Biochemist: This site on ribonuclease VapC mixes exposed hydrophobic side chains with arginines and carboxylates. How does a nanobody cover the greasy parts without stranding charges away from water?

The target is: MPADHERGLLDTNVLILRSRIEPAQLPREMAICAITLAELSAGVHLVSGDDADARSERARRLTVLQQVEHEFDSLPFDDAAARAFGRISAAVLDAGRTPRRRVAHLMIAAVAATHRLPLFTTNPDDFTGLAGIVDVVAIDHP

The starting nanobody is: QVQLVESGGGLVQAGGSLRLSCAASGSTSSIIEWGWYRQAPGKQRELVAAIDSDGDIIYADSVKGRFTLSRDNAKNTVYLQMNSLKPEDTAVYYCNVESWIDYWGQGTQVTVSS

Predicted starting complex, target first:
Amino acid sequence: MPADHERGLLDTNVLILRSRIEPAQLPREMAICAITLAELSAGVHLVSGDDADARSERARRLTVLQQVEHEFDSLPFDDAAARAFGRISAAVLDAGRTPRRRVAHLMIAAVAATHRLPLFTTNPDDFTGLAGIVDVVAIDHP
Amino acid sequence: QVQLVESGGGLVQAGGSLRLSCAASGSTSSIIEWGWYRQAPGKQRELVAAIDSDGDIIYADSVKGRFTLSRDNAKNTVYLQMNSLKPEDTAVYYCNVESWIDYWGQGTQVTVSS
């Protein structure tokens, strides 16, 4: 069941849950893309309220963002990824899903496709219909 | 950390109604979207209804006009009122909460007999 991949692109959820994921499920070389940094950064600002719980959660999210920025150089979402996103969106529609919900996951898949990297995710159902476009590796949600 | 408790599933005759509940506890101030999904045997899991932090609600075309999603912020609970149920609505229904990561309930069976 462990992933037997040398390199892989991580979904944002995998990074957030990383300390609780069995290392054998992860690729030896882990990559991220700029969309993941965008999701982590936006997440800091999406915590509502000013009570102690909200401030603590924002601080926790900022710490994770800073650690990821320190550890990884991110792959860009470039013109090739934008074209791959179009094909991925079409495949999602053909599979009877609405691509507008959780668009960031499909943009991450597009980067994975252009780099021919397997995509590691705790949400494989988000990528149904993408066989032949991107290799999706499911991570057990801890 | 978010924990979800689902309730309200069961067996009902076609044309009947059920009300599903999903109560969240833990770090609920960071929830940005609530959703109900369903999965019938041999089918892919599909979105049924979702509500975001702004209160905007979307429904799958197959349930529009029959299902109503509502939220009680004081109880950190969402409800799915399912009216005019059809045998095609038979599925396991899952609550989903999007925060920084997705949290899923265990699912509750809804069976609609003809």
């Amino acid at each position: 069941m462990p992933a037997d991949h040398e390199r892989g692109l991580l979904d944002t959820n995998v990074l957030i849950l990383r300390s609780r994921i069995e290392p054998a499920q992860l690729p030896r070389e882990m990559a991220i893309c700029a969309i993941t940094l965008a999701e982590l950064s936006a997440g800091v600002h999406l915590v509502s309220g000013d009570d102690a719980d909200a401030r603590s959660e924002r601080a926790r999210r900022l710490t994770v963002l800073q650690q990821v920025e320190h550890e990884f150089d991110s792959l860009p979402f470039d013109d090739a990824a934008a074209r791959a996103f179009g094909r991925i969106s079409a495949a999602v529609l053909d599979a009877g899903r609405t691509p507008r919900r959780r668009v960031a996951h499909l943009m991450i898949a597009a980067v994975a496709a252009t780099h021919r990297l397997p995509l590691f995710t705790t949400n494989p159902d988000d990528f149904t219909g993408l066989a032949g476009i991107v290799d999706v590796v499911a991570i057990d949600h801890p | 950390q978010v924990q979800l408790v689902e309730s309200g599933g069961g067996l009902v005759q076609a044309g009947g109604s059920l009300r599903l509940s999903c109560a969240a506890s833990g770090s609920t101030s960071s929830i940005i979207e609530w959703g109900w999904y369903r999965q019938a045997p041999g089918k892919q899991r599909e979105l049924v209804a979702a509500i975001d932090s702004d209160g905007d609600i979307i429904y799958a075309d197959s349930v529009k006009g029959r299902f109503t999603l509502s939220r009680d912020n004081a109880k950190n609970t969402v409800y799915l009122q399912m009216n005019s149920l059809k045998p095609e609505d038979t599925a396991v229904y899952y609550c989903n909460v999007e925060s920084w990561i997705d949290y899923w309930g265990q699912g509750t069976q809804v069976t609609v007999s003809s």

Structural biologist: All structures and outcomes here are computed predictions, untested by experiment. Numbering runs sequentially along each chain, without an antibody scheme.

Biochemist: How would leucine in place of the binder's Ile32, in CDR1, change the interaction?

Structural biologist: It likely wouldn't change it. Neither this variant nor the starting design docks reliably, so there are no contacts to compare.

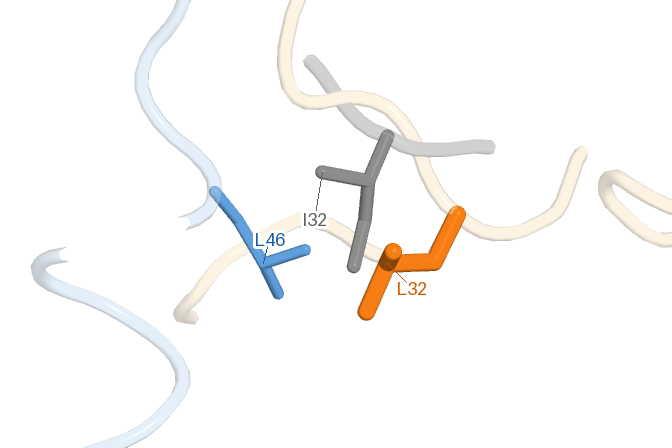
Leucine (orange) in place of Ile32 (gray), with target Leu46 (blue). In every panel, a dashed line is a polar contact in that particular model; the text goes by what most predictions agree on, which may be fewer bonds.

Biochemist: With methionine in place of Trp34, also in CDR1, does binding go down?

Structural biologist: No, predicted binding stays level. Trading the aromatic ring for a flexible chain leaves the binder's placement uncertain.

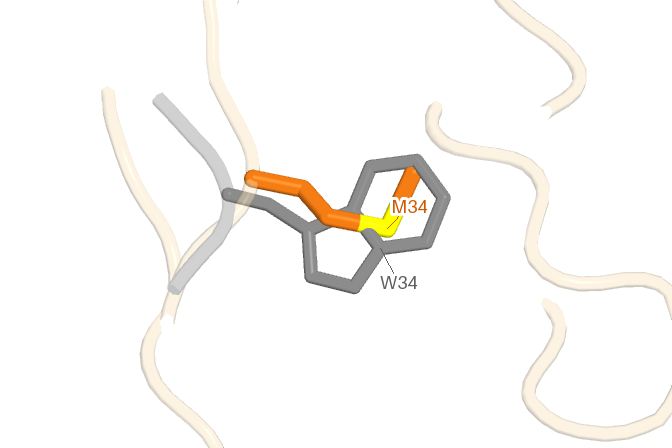
Methionine in place of Trp34, with no target residue near enough to draw.

Biochemist: What does leucine in place of Trp100, in CDR3, do to complex formation?

Structural biologist: Complex formation is predicted to be disfavoured. The broad indole may offer surface that leucine cannot, though no trustworthy pose shows this.

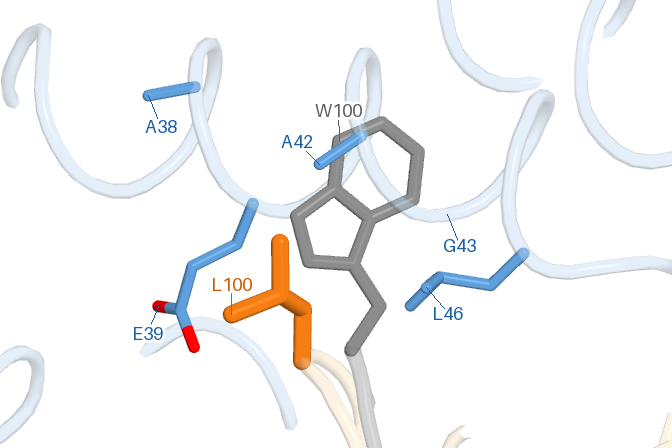
Leucine in place of Trp100, the old binder overlaid on the new pose, with target Glu39, Gly43 and Leu46.

Biochemist: Does the variant with serine in place of Asp102, in CDR3, bind less well?

Structural biologist: Yes, less well in the prediction. Losing the carboxylate may matter, but the docking is too uncertain to name a partner.

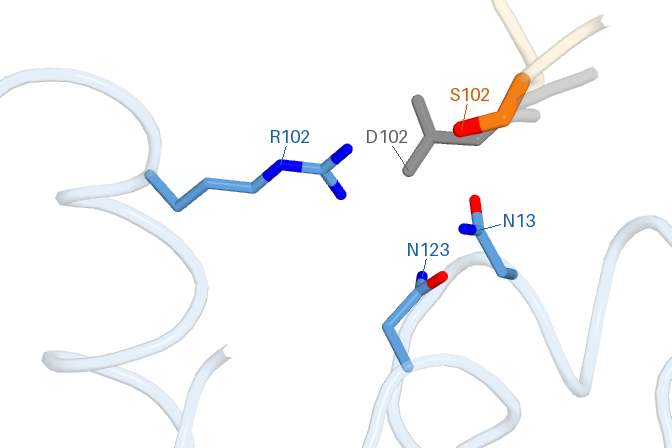
Serine in place of Asp102, with target Asn13, Arg102 and Asn123.

Biochemist: How would glutamate in place of neighbouring Ile101 change the interaction?

Structural biologist: It is expected to make little difference. Adding negative charge here does not settle the binder on the target.

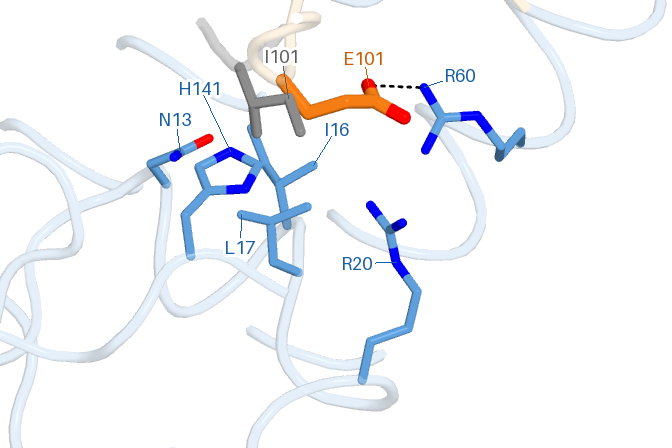
Glutamate in place of Ile101, with target Ile16, Arg20 and Arg60.

Biochemist: With phenylalanine in place of Ile101, does binding drop?

Structural biologist: Yes, predicted binding drops. Since glutamate is tolerated, the ring's bulk may be the trouble, but the pose remains unresolved.

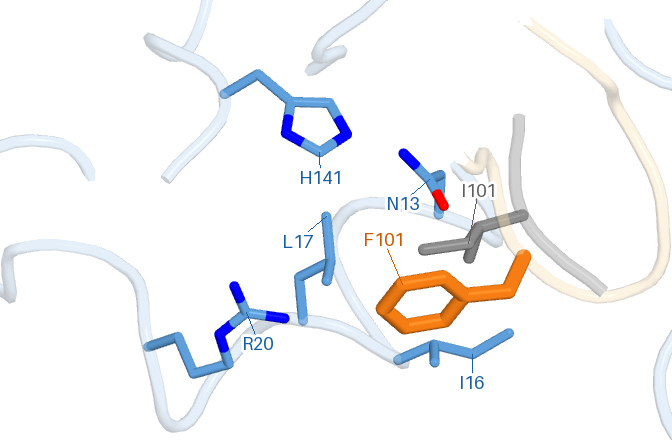
Phenylalanine in place of Ile101, with target Ile16, Leu17 and His141.

Biochemist: What is the forecast for glutamate in place of Ile32?

Structural biologist: Complex formation is predicted to be about the same, again without a dependable pose. The starting sequence remains the best design so far.

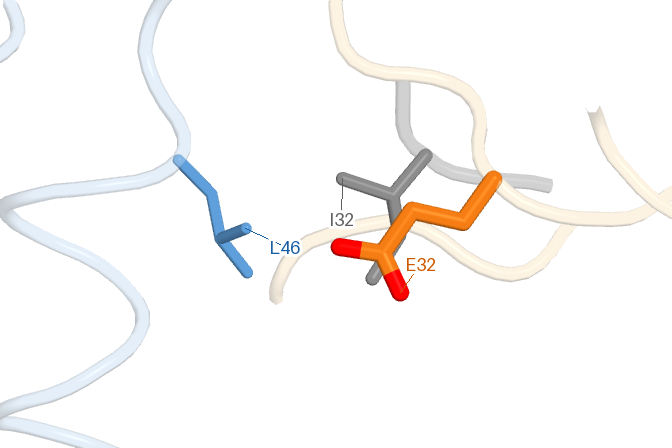
Glutamate in place of Ile32, with target Leu46.

Biochemist: Does the variant with aspartate in place of Ser99, in CDR3, bind less well?

Structural biologist: No, it is predicted to bind far better. The serine version has no reliable placement, whereas this one docks with Asp99 forming a salt bridge to target Arg61. That pairing plausibly anchors the loop. Glutamate at binder positions 32 and 101 brings no such gain, so where the charge sits seems to matter. Asp99 is carried forward.

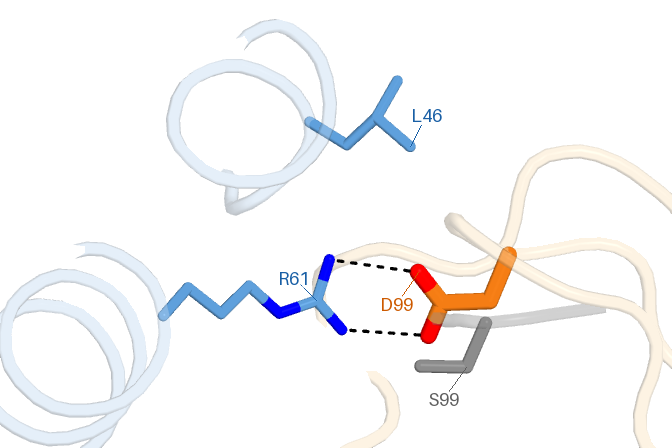
Aspartate in place of Ser99, with target Leu46 and Arg61.

Biochemist: On that background, how would serine in place of Ile32 change the interaction?

Structural biologist: It is predicted to weaken it. Isoleucine rests against target Leu46, while the small, polar serine finds no lasting partner, which probably costs hydrophobic contact. Binder Glu33 also loses a salt bridge to target Arg100, and hydrogen bonds to target Ser48 rearrange. New ones to target Glu57 and Asn13 apparently don't compensate.

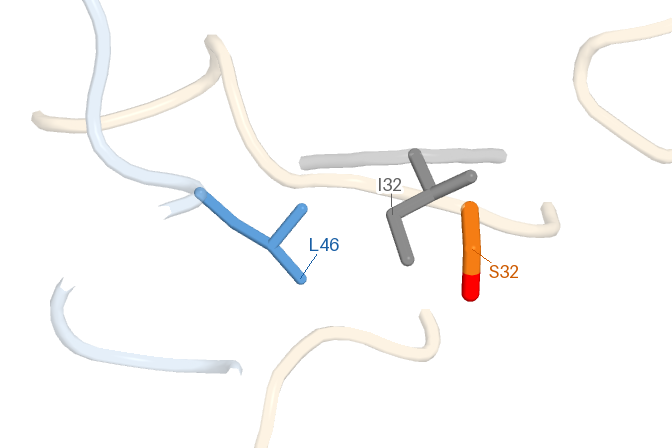
Serine in place of Ile32, with target Leu46.

Biochemist: With valine in place of Ile32, does binding fall?

Structural biologist: No, computed binding holds level. Valine still meets target Leu46, which seems sufficient, although binder Ile58 loses contact with target Arg100. Isoleucine stays.

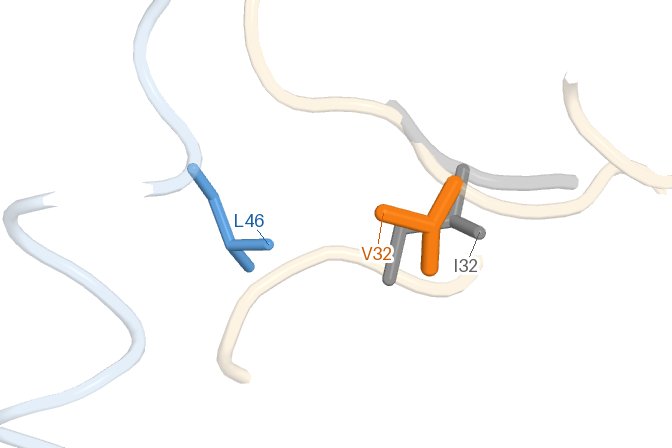
Valine in place of Ile32, with target Leu46.

Biochemist: What does valine in place of Ser30, in CDR1, do to complex formation?

Structural biologist: Complex formation is predicted to be favoured. Serine lies against target Leu46 and Val47 and hydrogen-bonds to Arg61. With valine the pose shifts, and its backbone bonds to that of Leu46. Binder Thr28 takes over from Ser29 in bonding to target Ser48 and also touches target Asp53, while binder Ser27 leaves target Glu57. The gain may come from reseating the loop more than from valine's side-chain contacts. Val30 joins Asp99.

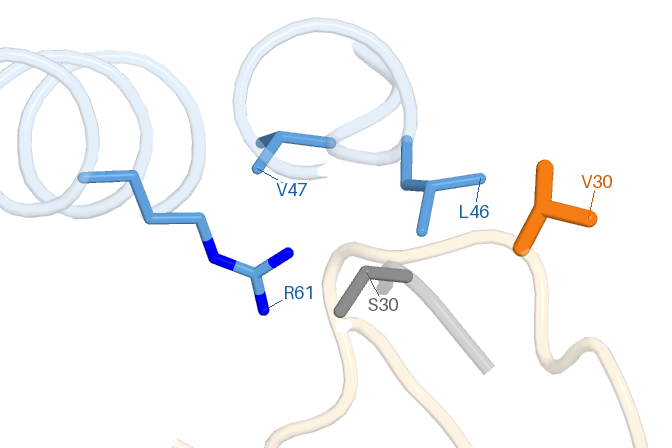
Valine in place of Ser30, with target Leu46, Val47 and Arg61.

Biochemist: Does the variant with glutamate in place of Ala50, in CDR2, bind less well than the best design so far?

Structural biologist: Yes, it is modelled as binding less well. Alanine only grazes target Arg101, whereas glutamate presses against it and forms a salt bridge. However, binder Leu47 loses its packing with that arginine, as does binder Glu98 with target Arg102. The new ion pair may not repay the disruption and the cost of shedding water.

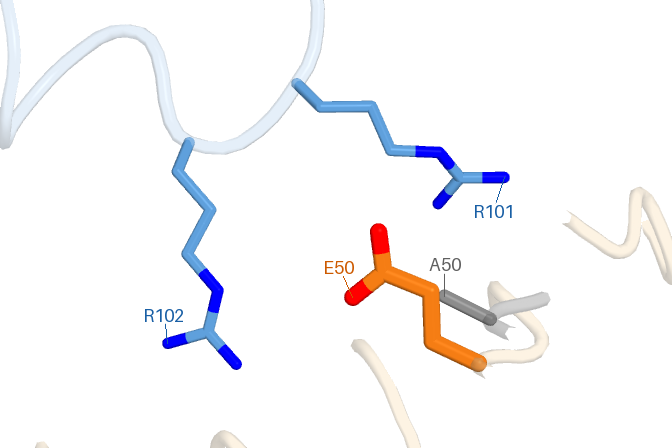
Glutamate in place of Ala50, with target Arg101 and Arg102.

Biochemist: How would glutamine in place of Asp102 change the interaction?

Structural biologist: The predicted interaction hardly changes. Aspartate forms a salt bridge with target Arg102 and hydrogen-bonds to target Asn13 and Asn123. Glutamine gives up the bridge and the side-chain bond to Asn13, but keeps its backbone bond there and hydrogen-bonds to Arg102 and Asn123. Binder Tyr37 also gains a bond to that arginine. These neutral contacts seem to offset the lost charge, and aspartate stays.

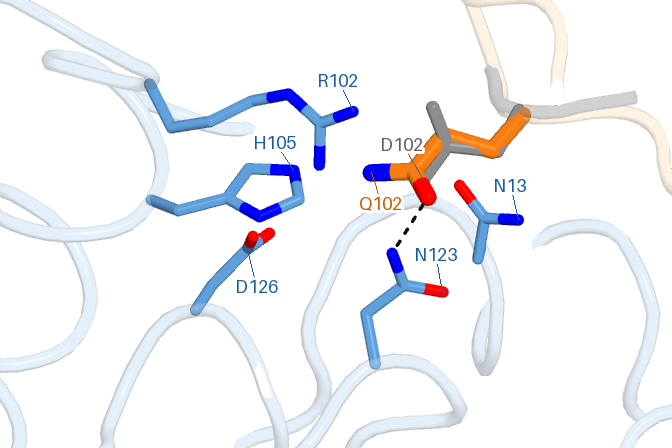
Glutamine in place of Asp102, with target Asn13, Arg102 and Asn123.

Biochemist: With leucine in place of Ile32, now alongside Val30 and Asp99, does binding go down?

Structural biologist: No, predicted binding goes up instead. Both isomers lean on target Leu46, and binder Ile58 loses contact with target Arg101, so the contacts don't explain the gain. The same substitution is neutral in the starting design, suggesting that leucine's shape helps only once the loop is seated. Leu32 is kept.

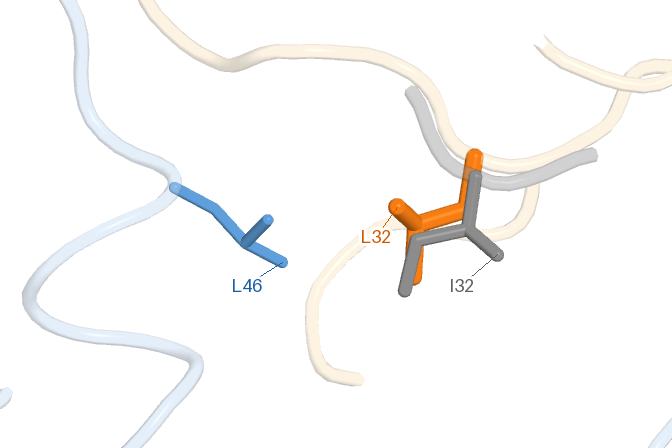
Leucine in place of Ile32, with target Leu46.

Biochemist: What is the forecast for tyrosine in place of Ser29, in CDR1?

Structural biologist: Complex formation is predicted to be disfavoured. Serine hydrogen-bonds to target Arg61. Tyrosine gives that up to spread across target Val47, Asp53, Ala54 and Glu57, with hydrogen bonds to Ser48 and the Asp53 backbone. Binder Val30 and Glu33 gain packing too. Serine's bond may be worth more, perhaps because it positions Arg61 for binder Asp99.

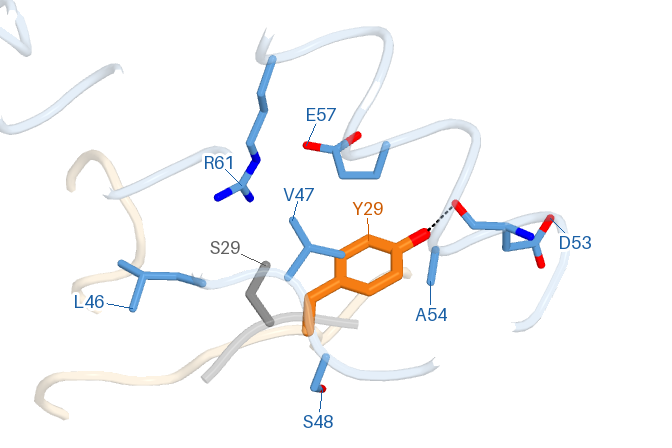
Tyrosine in place of Ser29, with target Val47, Asp53, Glu57 and Arg61.

Biochemist: Which design is best overall?

Structural biologist: The one with Val30, Leu32 and Asp99, which has a confidently modelled interface and is predicted to bind far better than the start.

Its sequence is: QVQLVESGGGLVQAGGSLRLSCAASGSTSVILEWGWYRQAPGKQRELVAAIDSDGDIIYADSVKGRFTLSRDNAKNTVYLQMNSLKPEDTAVYYCNVEDWIDYWGQGTQVTVSS

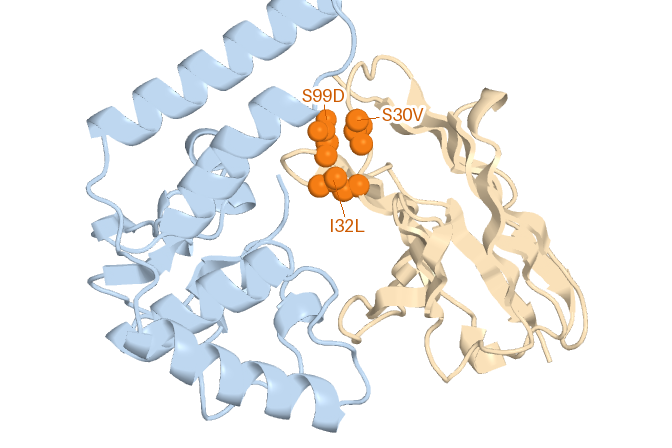
The whole final complex, target pale blue and binder pale orange, with side chains that differ from the start as orange spheres.

Biochemist: So what does this target want from a binder?

Structural biologist: The predictions favour well-placed partners for its arginines: above all aspartate at binder position 99, facing target Arg61 alongside a small hydroxyl side chain at 29. Binder Glu33 pairs with target Arg101 and Arg102, and binder Glu98 and Asp102 also engage the latter, though glutamine can stand in for that aspartate.

They also favour hydrophobic cover: leucine at binder position 32 against target Leu46, tryptophan at 100 over target Leu40, Gly43, Arg61 and Val64, and isoleucine at 101 beside target Ile16. Valine at 30 appears to help CDR1 pair backbone to backbone with the target.

They disfavour serine at binder positions 32 and 102, leucine at 100 and phenylalanine at 101, the last three judged without reliable poses. They also count against glutamate at 50 and tyrosine at 29, larger side chains that add contacts while displacing existing ones.